Single substitutions in a minibinder against StySJI subunit S

The target is subunit S of the type I restriction endonuclease StySJI from Salmonella enterica, or possibly one domain of it.

Target sequence: MSGGKLPEGWATSTINEMCNLNPKLKLDDDLDVGFMPMAGVPTTYLGKCNFETKKWSEVKKGFTQFQNDDVIFAKITPCFENGKAVVIKEFPNGYGAGSTEYYVLRSINGLINPHWLFALVKTKDFLTNGALNMSGSVGHKRVTKKFLENYGVPVPPLAEQKVIAEKLDTLLAQVDSTKARLEQIPQILKRFRQSVIVAAVNGQLTKELHKKK

Starting 64-residue binder: MSEITELLLEILEQIAELLGDLIDSIDSGDYDESFDYRIDRIYDLIDEIFSGAARARRRRRRRS

All structures and outcomes below come from computational prediction, not measurement, and real binding may differ.

Round 1 makes the change S2R in the binder's N-terminal loop, where Ser2 only grazes target Glu160. Predicted binding after S2R is on par with that of the starting design, which remains the current lead. Arg2 forms no lasting contact with the target. Arginine could in principle pair with the glutamate, but the chain end is probably too mobile to hold it there.

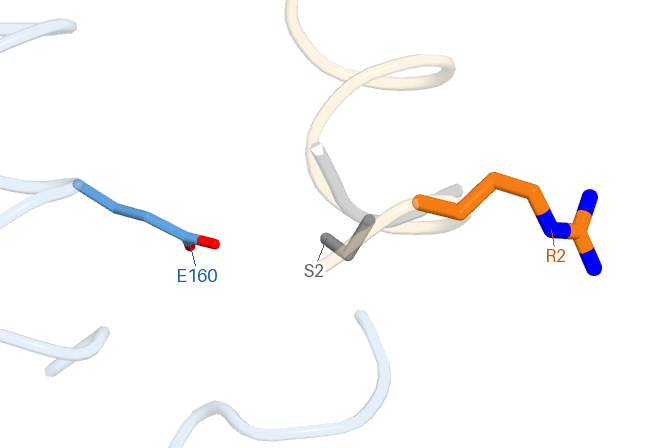
Close-up of S2R near target Glu160, with the old side chain in gray, the new one in orange and target residues in blue. Throughout, dashed lines are the polar contacts of just the one model drawn; some don't hold up in repeat predictions, and the text doesn't count them.

Round 2 tests F50M in binder helix 2. Phe50 sits in a largely hydrophobic pocket formed by target Trp116, Ala119, Leu120, Thr123, Pro154 and Leu168. With the current lead as the baseline, F50M lowers predicted affinity, and it is discarded. The variant cannot be placed reliably on the target, so its contacts are unknown. A plausible reason is that slender, flexible methionine fills the pocket less well than a flat, rigid ring.

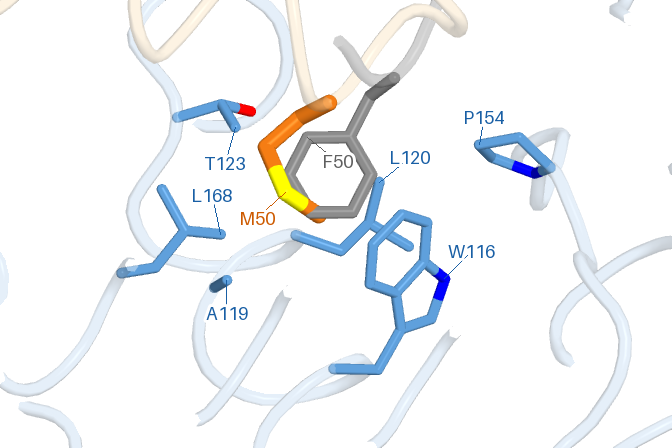
Close-up of F50M with target Trp116, Ala119, Leu120, Thr123, Pro154 and Leu168.

Round 3 introduces I26Y late in binder helix 1, where Ile26 rests against target Leu182. Predicted affinity for the I26Y variant goes down, and isoleucine is retained. The modelled binding arrangement is too uncertain to show what Tyr26 touches. Its long ring and polar hydroxyl may fit poorly in a spot that suits a compact aliphatic group.

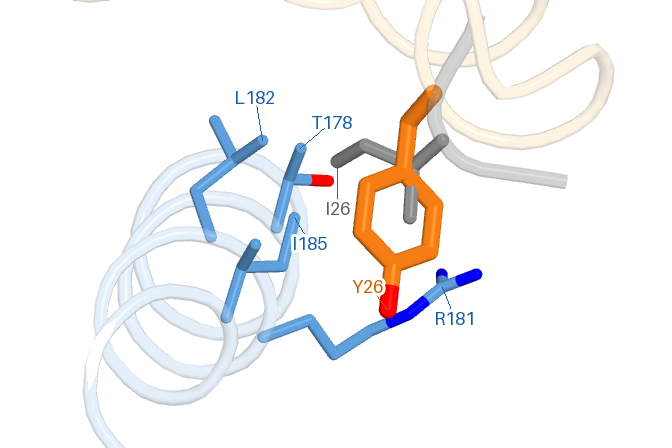
Close-up of I26Y with target Thr178, Arg181, Leu182 and Ile185.

Round 4 makes the change I4Y near the start of binder helix 1, where Ile4 contacts target Pro7. Predicted binding after I4Y is better than that of the current lead, and this variant takes its place. Tyr4 keeps the contact with Pro7 and also reaches target Trp10, while the binder shifts on the target. Aromatic rings pack well against proline and tryptophan, so fuller coverage of this loop probably contributes, though the shift may also matter.

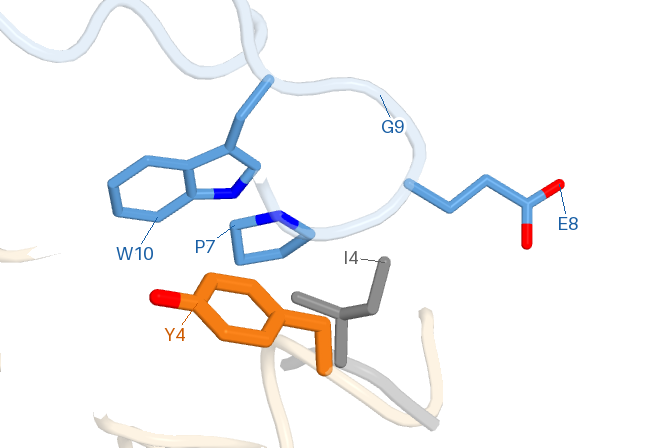
Close-up of I4Y with target Pro7, Glu8, Gly9 and Trp10.

Round 5 tests L12Y in binder helix 1, where Leu12 lies against target Lys167, Leu168 and Leu171. Relative to the current lead, L12Y keeps predicted affinity at baseline and is not adopted. Tyr12 still meets Lys167 and Leu171 but no longer Leu168. The ring seems able to lie along the lysine's hydrocarbon stem, with its extra surface perhaps offsetting the lost contact.

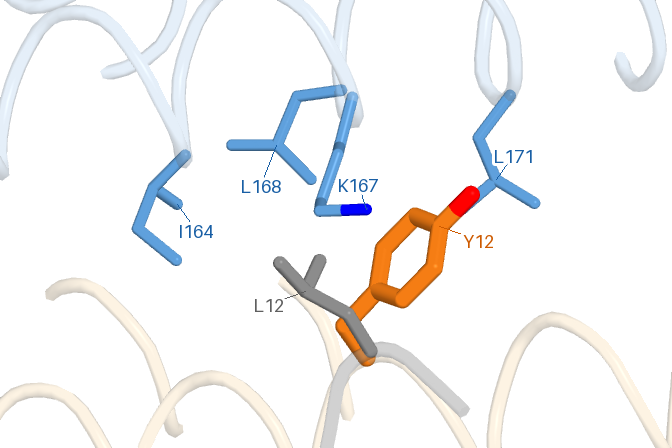
Close-up of L12Y with target Ile164, Lys167, Leu168 and Leu171.

Round 6 introduces L9H one helical turn earlier, where binder Leu9 leans on target Lys167. Predicted affinity for the L9H variant stays about the same, so leucine remains. His9 only brushes target Glu160, Val163, Ile164 and Lys167, and the binder repositions. Binder Ile49 gains contact with target Leu168, while binder Tyr4, Leu8 and Leu12 lose target Pro7, Trp10 and Leu171, respectively. The contacts do not explain why these losses cost so little.

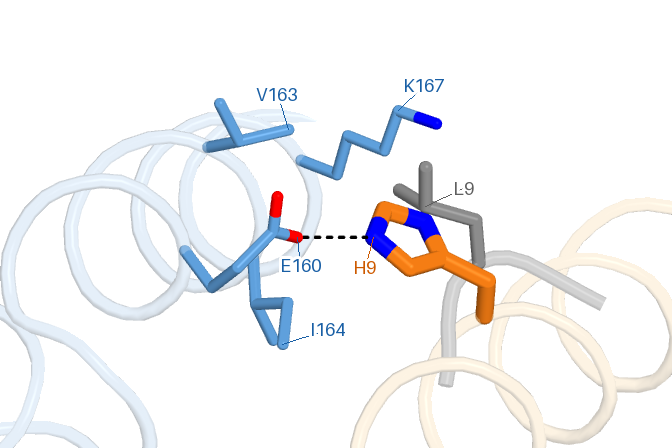
Close-up of L9H with target Glu160, Val163, Ile164 and Lys167.

Round 7 makes the change L22P within binder helix 1, where Leu22 contacts target Thr178. Predicted binding after L22P is far worse than that of the current lead, and the change is dropped. Pro22 has no stable target contact. Binder Tyr31 now meets target Leu182 and binder Phe35 meets target Thr178, suggesting a local rearrangement. Proline lacks the backbone NH needed for helical hydrogen bonding, so a distorted helix probably compounds the loss of leucine packing.

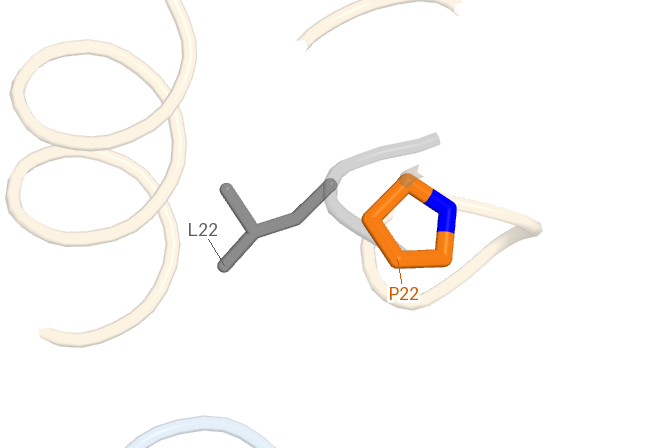
Close-up of L22P, with the old binder superimposed on the new pose and no target residue near enough to be drawn.

Round 8 tests I15A in the middle of binder helix 1, where Ile15 presses against target Leu171. With the current lead as the baseline, I15A raises predicted affinity by a large margin. The variant, carrying both I4Y and I15A, becomes the current lead.

Ala15 makes only light contact with target Leu171. Binder Leu12 loses that residue, but binder Leu19 picks it up, and binder Tyr43 gains target Leu172. The likely explanation is that isoleucine crowds the interface, and that removing its bulk lets neighboring side chains settle against the target helix. Alanine also favors helix formation more than β-branched isoleucine does.

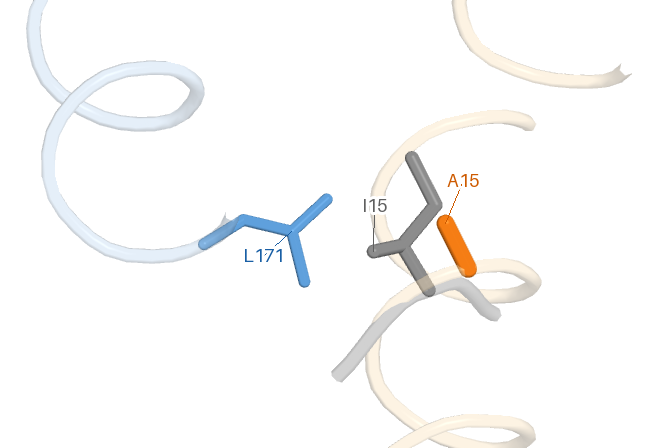
Close-up of I15A with target Leu171.

Round 9 introduces D36Y early in binder helix 2, where Asp36 has no persistent target contact. Predicted affinity for the D36Y variant is essentially unchanged, and aspartate stays. Tyr36 does reach target Leu182. Binder Ile26 and Phe35 already cover that leucine, which may be why further packing adds little.

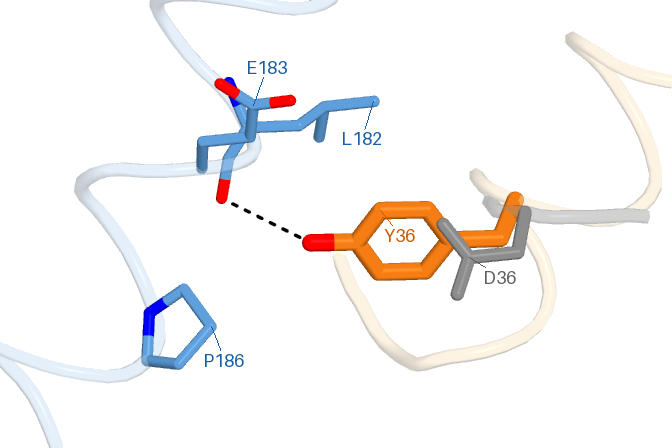
Close-up of D36Y with target Leu182, Glu183 and Pro186.

Round 10 makes the change A56H in binder helix 3, where Ala56 does not steadily engage the target. Predicted binding after A56H is comparable to that of the current lead, which is kept. His56 likewise finds no partner, suggesting that this position lies outside the working interface. A contact appears between binder Leu9 and target Val163, with no evident link to the change.

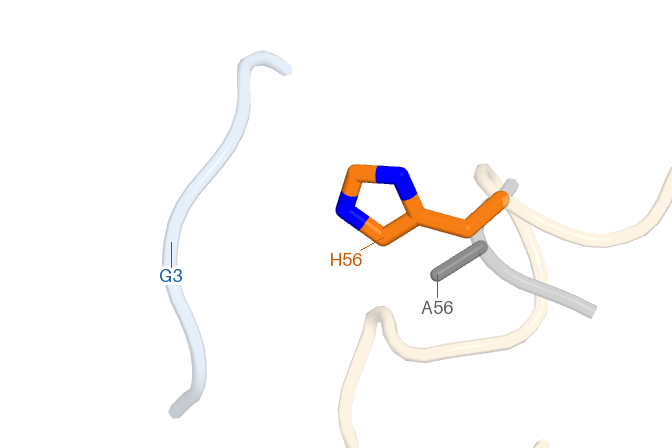
Close-up of A56H near target Gly3.

Round 11 tests F35P in binder helix 2, where Phe35 covers target Leu182 and Ile185. Against the current lead, F35P leaves predicted affinity at baseline and is not carried forward. Pro35 retains Leu182 but not Ile185, while binder Leu9 gains target Val163 and binder Ile42 gains target Val175. The contrast with L22P probably reflects location, since proline is more easily accommodated near the start of a helix, where backbone NH groups are often unpaired.

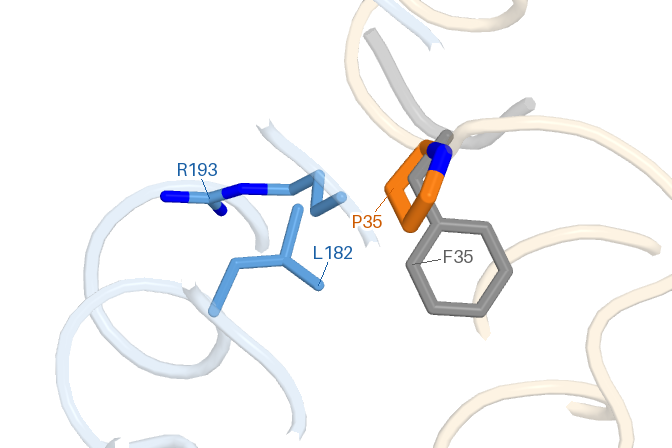
Close-up of F35P with target Leu182 and Arg193, the old binder superimposed on the new pose.

Round 12 introduces I49V in binder helix 2, where Ile49 touches target Trp116. Predicted affinity for the I49V variant holds steady, and isoleucine is kept. Val49 still reaches Trp116, so the extra carbon of isoleucine appears dispensable. Elsewhere, binder Leu9 gains target Val163 and Ile164, and binder Ile46 gains target Leu171. Binder Leu8 and Asp47 lose their packing against target Ile164 and Asp125, respectively.

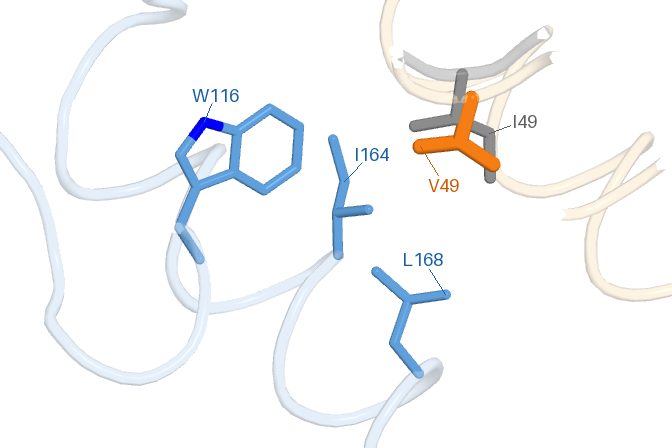
Close-up of I49V with target Trp116, Ile164 and Leu168.

Round 13 makes the change D47W in binder helix 2. Asp47 nestles against target Lys124 and Asp125 and hydrogen-bonds to their backbone. Predicted binding after D47W is level with that of the current lead, so aspartate is retained. Trp47 instead lies against target Tyr45, Lys122, Thr123 and Leu172, and the binder moves. Binder Leu9 gains target Val163 and Ile164, and binder Leu12 regains target Leu171, while binder Leu8, Leu19 and Ile39 lose target Ile164, Leu171 and Lys179, respectively. The broad indole surface may roughly compensate for the lost hydrogen bonds.

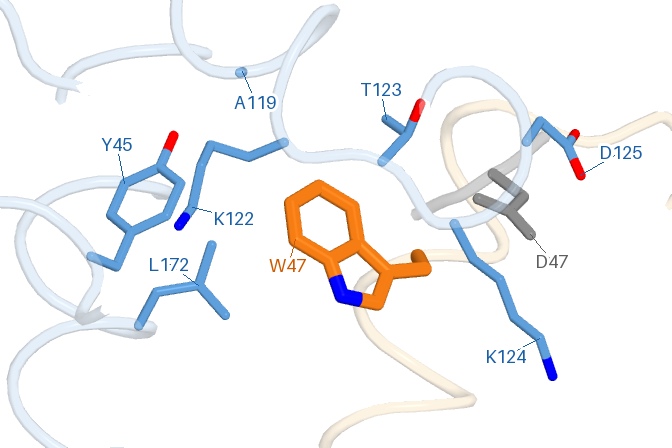
Close-up of D47W with target Tyr45, Lys122, Thr123, Lys124, Asp125 and Leu172.

Round 14 tests A15M in binder helix 1, where Ala15 just skims target Leu171. Compared with the current lead, A15M sharply lowers predicted affinity and is discarded. No dependable model of the complex emerges, leaving the contacts of Met15 unknown. Both isoleucine and methionine fare far worse than alanine here. Because methionine is also a good helix former, limited space is a likelier common explanation than helix propensity.

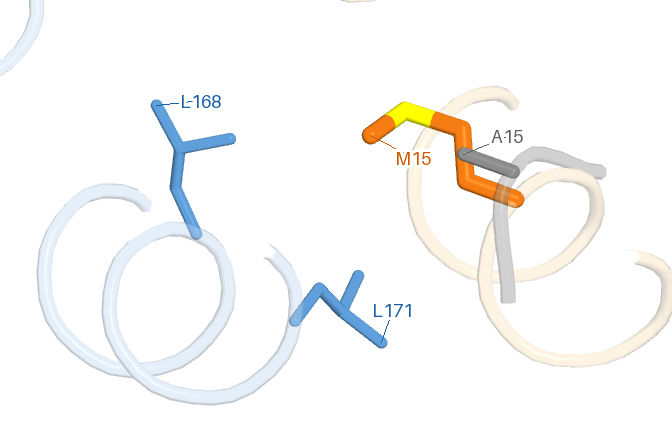
Close-up of A15M with target Leu168 and Leu171.

Round 15 introduces Y31A in the loop between binder helices 1 and 2, where Tyr31 contacts target Ile185. Predicted affinity for the Y31A variant stays about the same, and tyrosine remains. Ala31 makes no consistent target contact. The lost packing probably matters little because it is peripheral and binder Phe35 also covers Ile185 in the current lead.

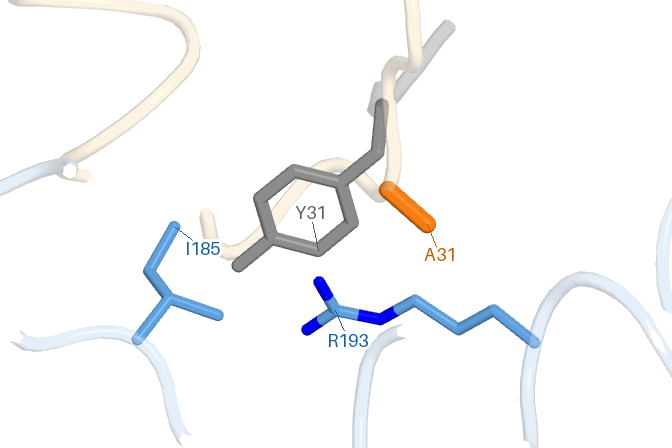
Close-up of Y31A with target Ile185 and Arg193.

The best design overall carries I4Y and I15A. Its interface is modelled with confidence, and it is predicted to bind far better than the starting design.

Final binder sequence: MSEYTELLLEILEQAAELLGDLIDSIDSGDYDESFDYRIDRIYDLIDEIFSGAARARRRRRRRS

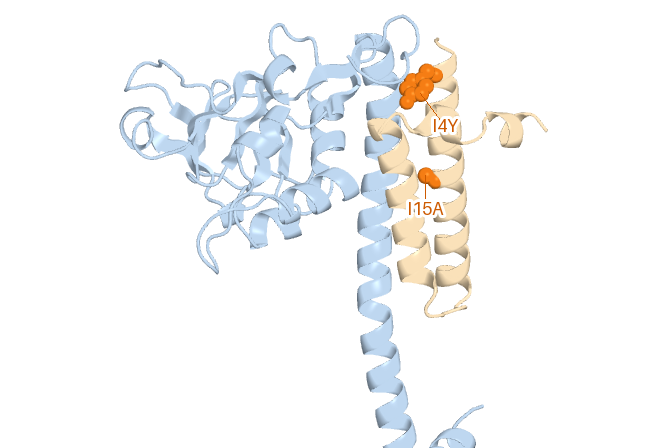
The whole final complex, with the target in pale blue, the binder in pale orange and the side chains that differ from the start as orange spheres.

The predictions favor two binder helices laid along the target helix spanning Glu160 to Ile185. Binder Leu8, Leu12, Leu19, Leu22, Ile26, Ile39, Tyr43 and Ile46 supply much of the hydrophobic face. Around it, binder Asp27 forms a salt bridge with target Arg181, binder Asp40 and Asp44 pair with target Lys124, and binder Ser2 and Thr5 hydrogen-bond to target Glu160. Those salt bridges are never varied, so their value is uncertain.

The clearest predicted preferences are for phenylalanine at binder position 50 in the pocket beside target Trp116, tyrosine at position 4 against target Pro7 and Trp10, a compact aliphatic residue at position 26 against target Leu182, and small alanine at position 15 opposite target Leu171. Binder positions 2, 9, 12, 31, 35, 36, 47, 49 and 56 tolerate the substitutions tried without predicted gain. The choices to avoid, by these predictions, are methionine at 50, tyrosine at 26, proline within helix 1 at 22, and bulk at 15.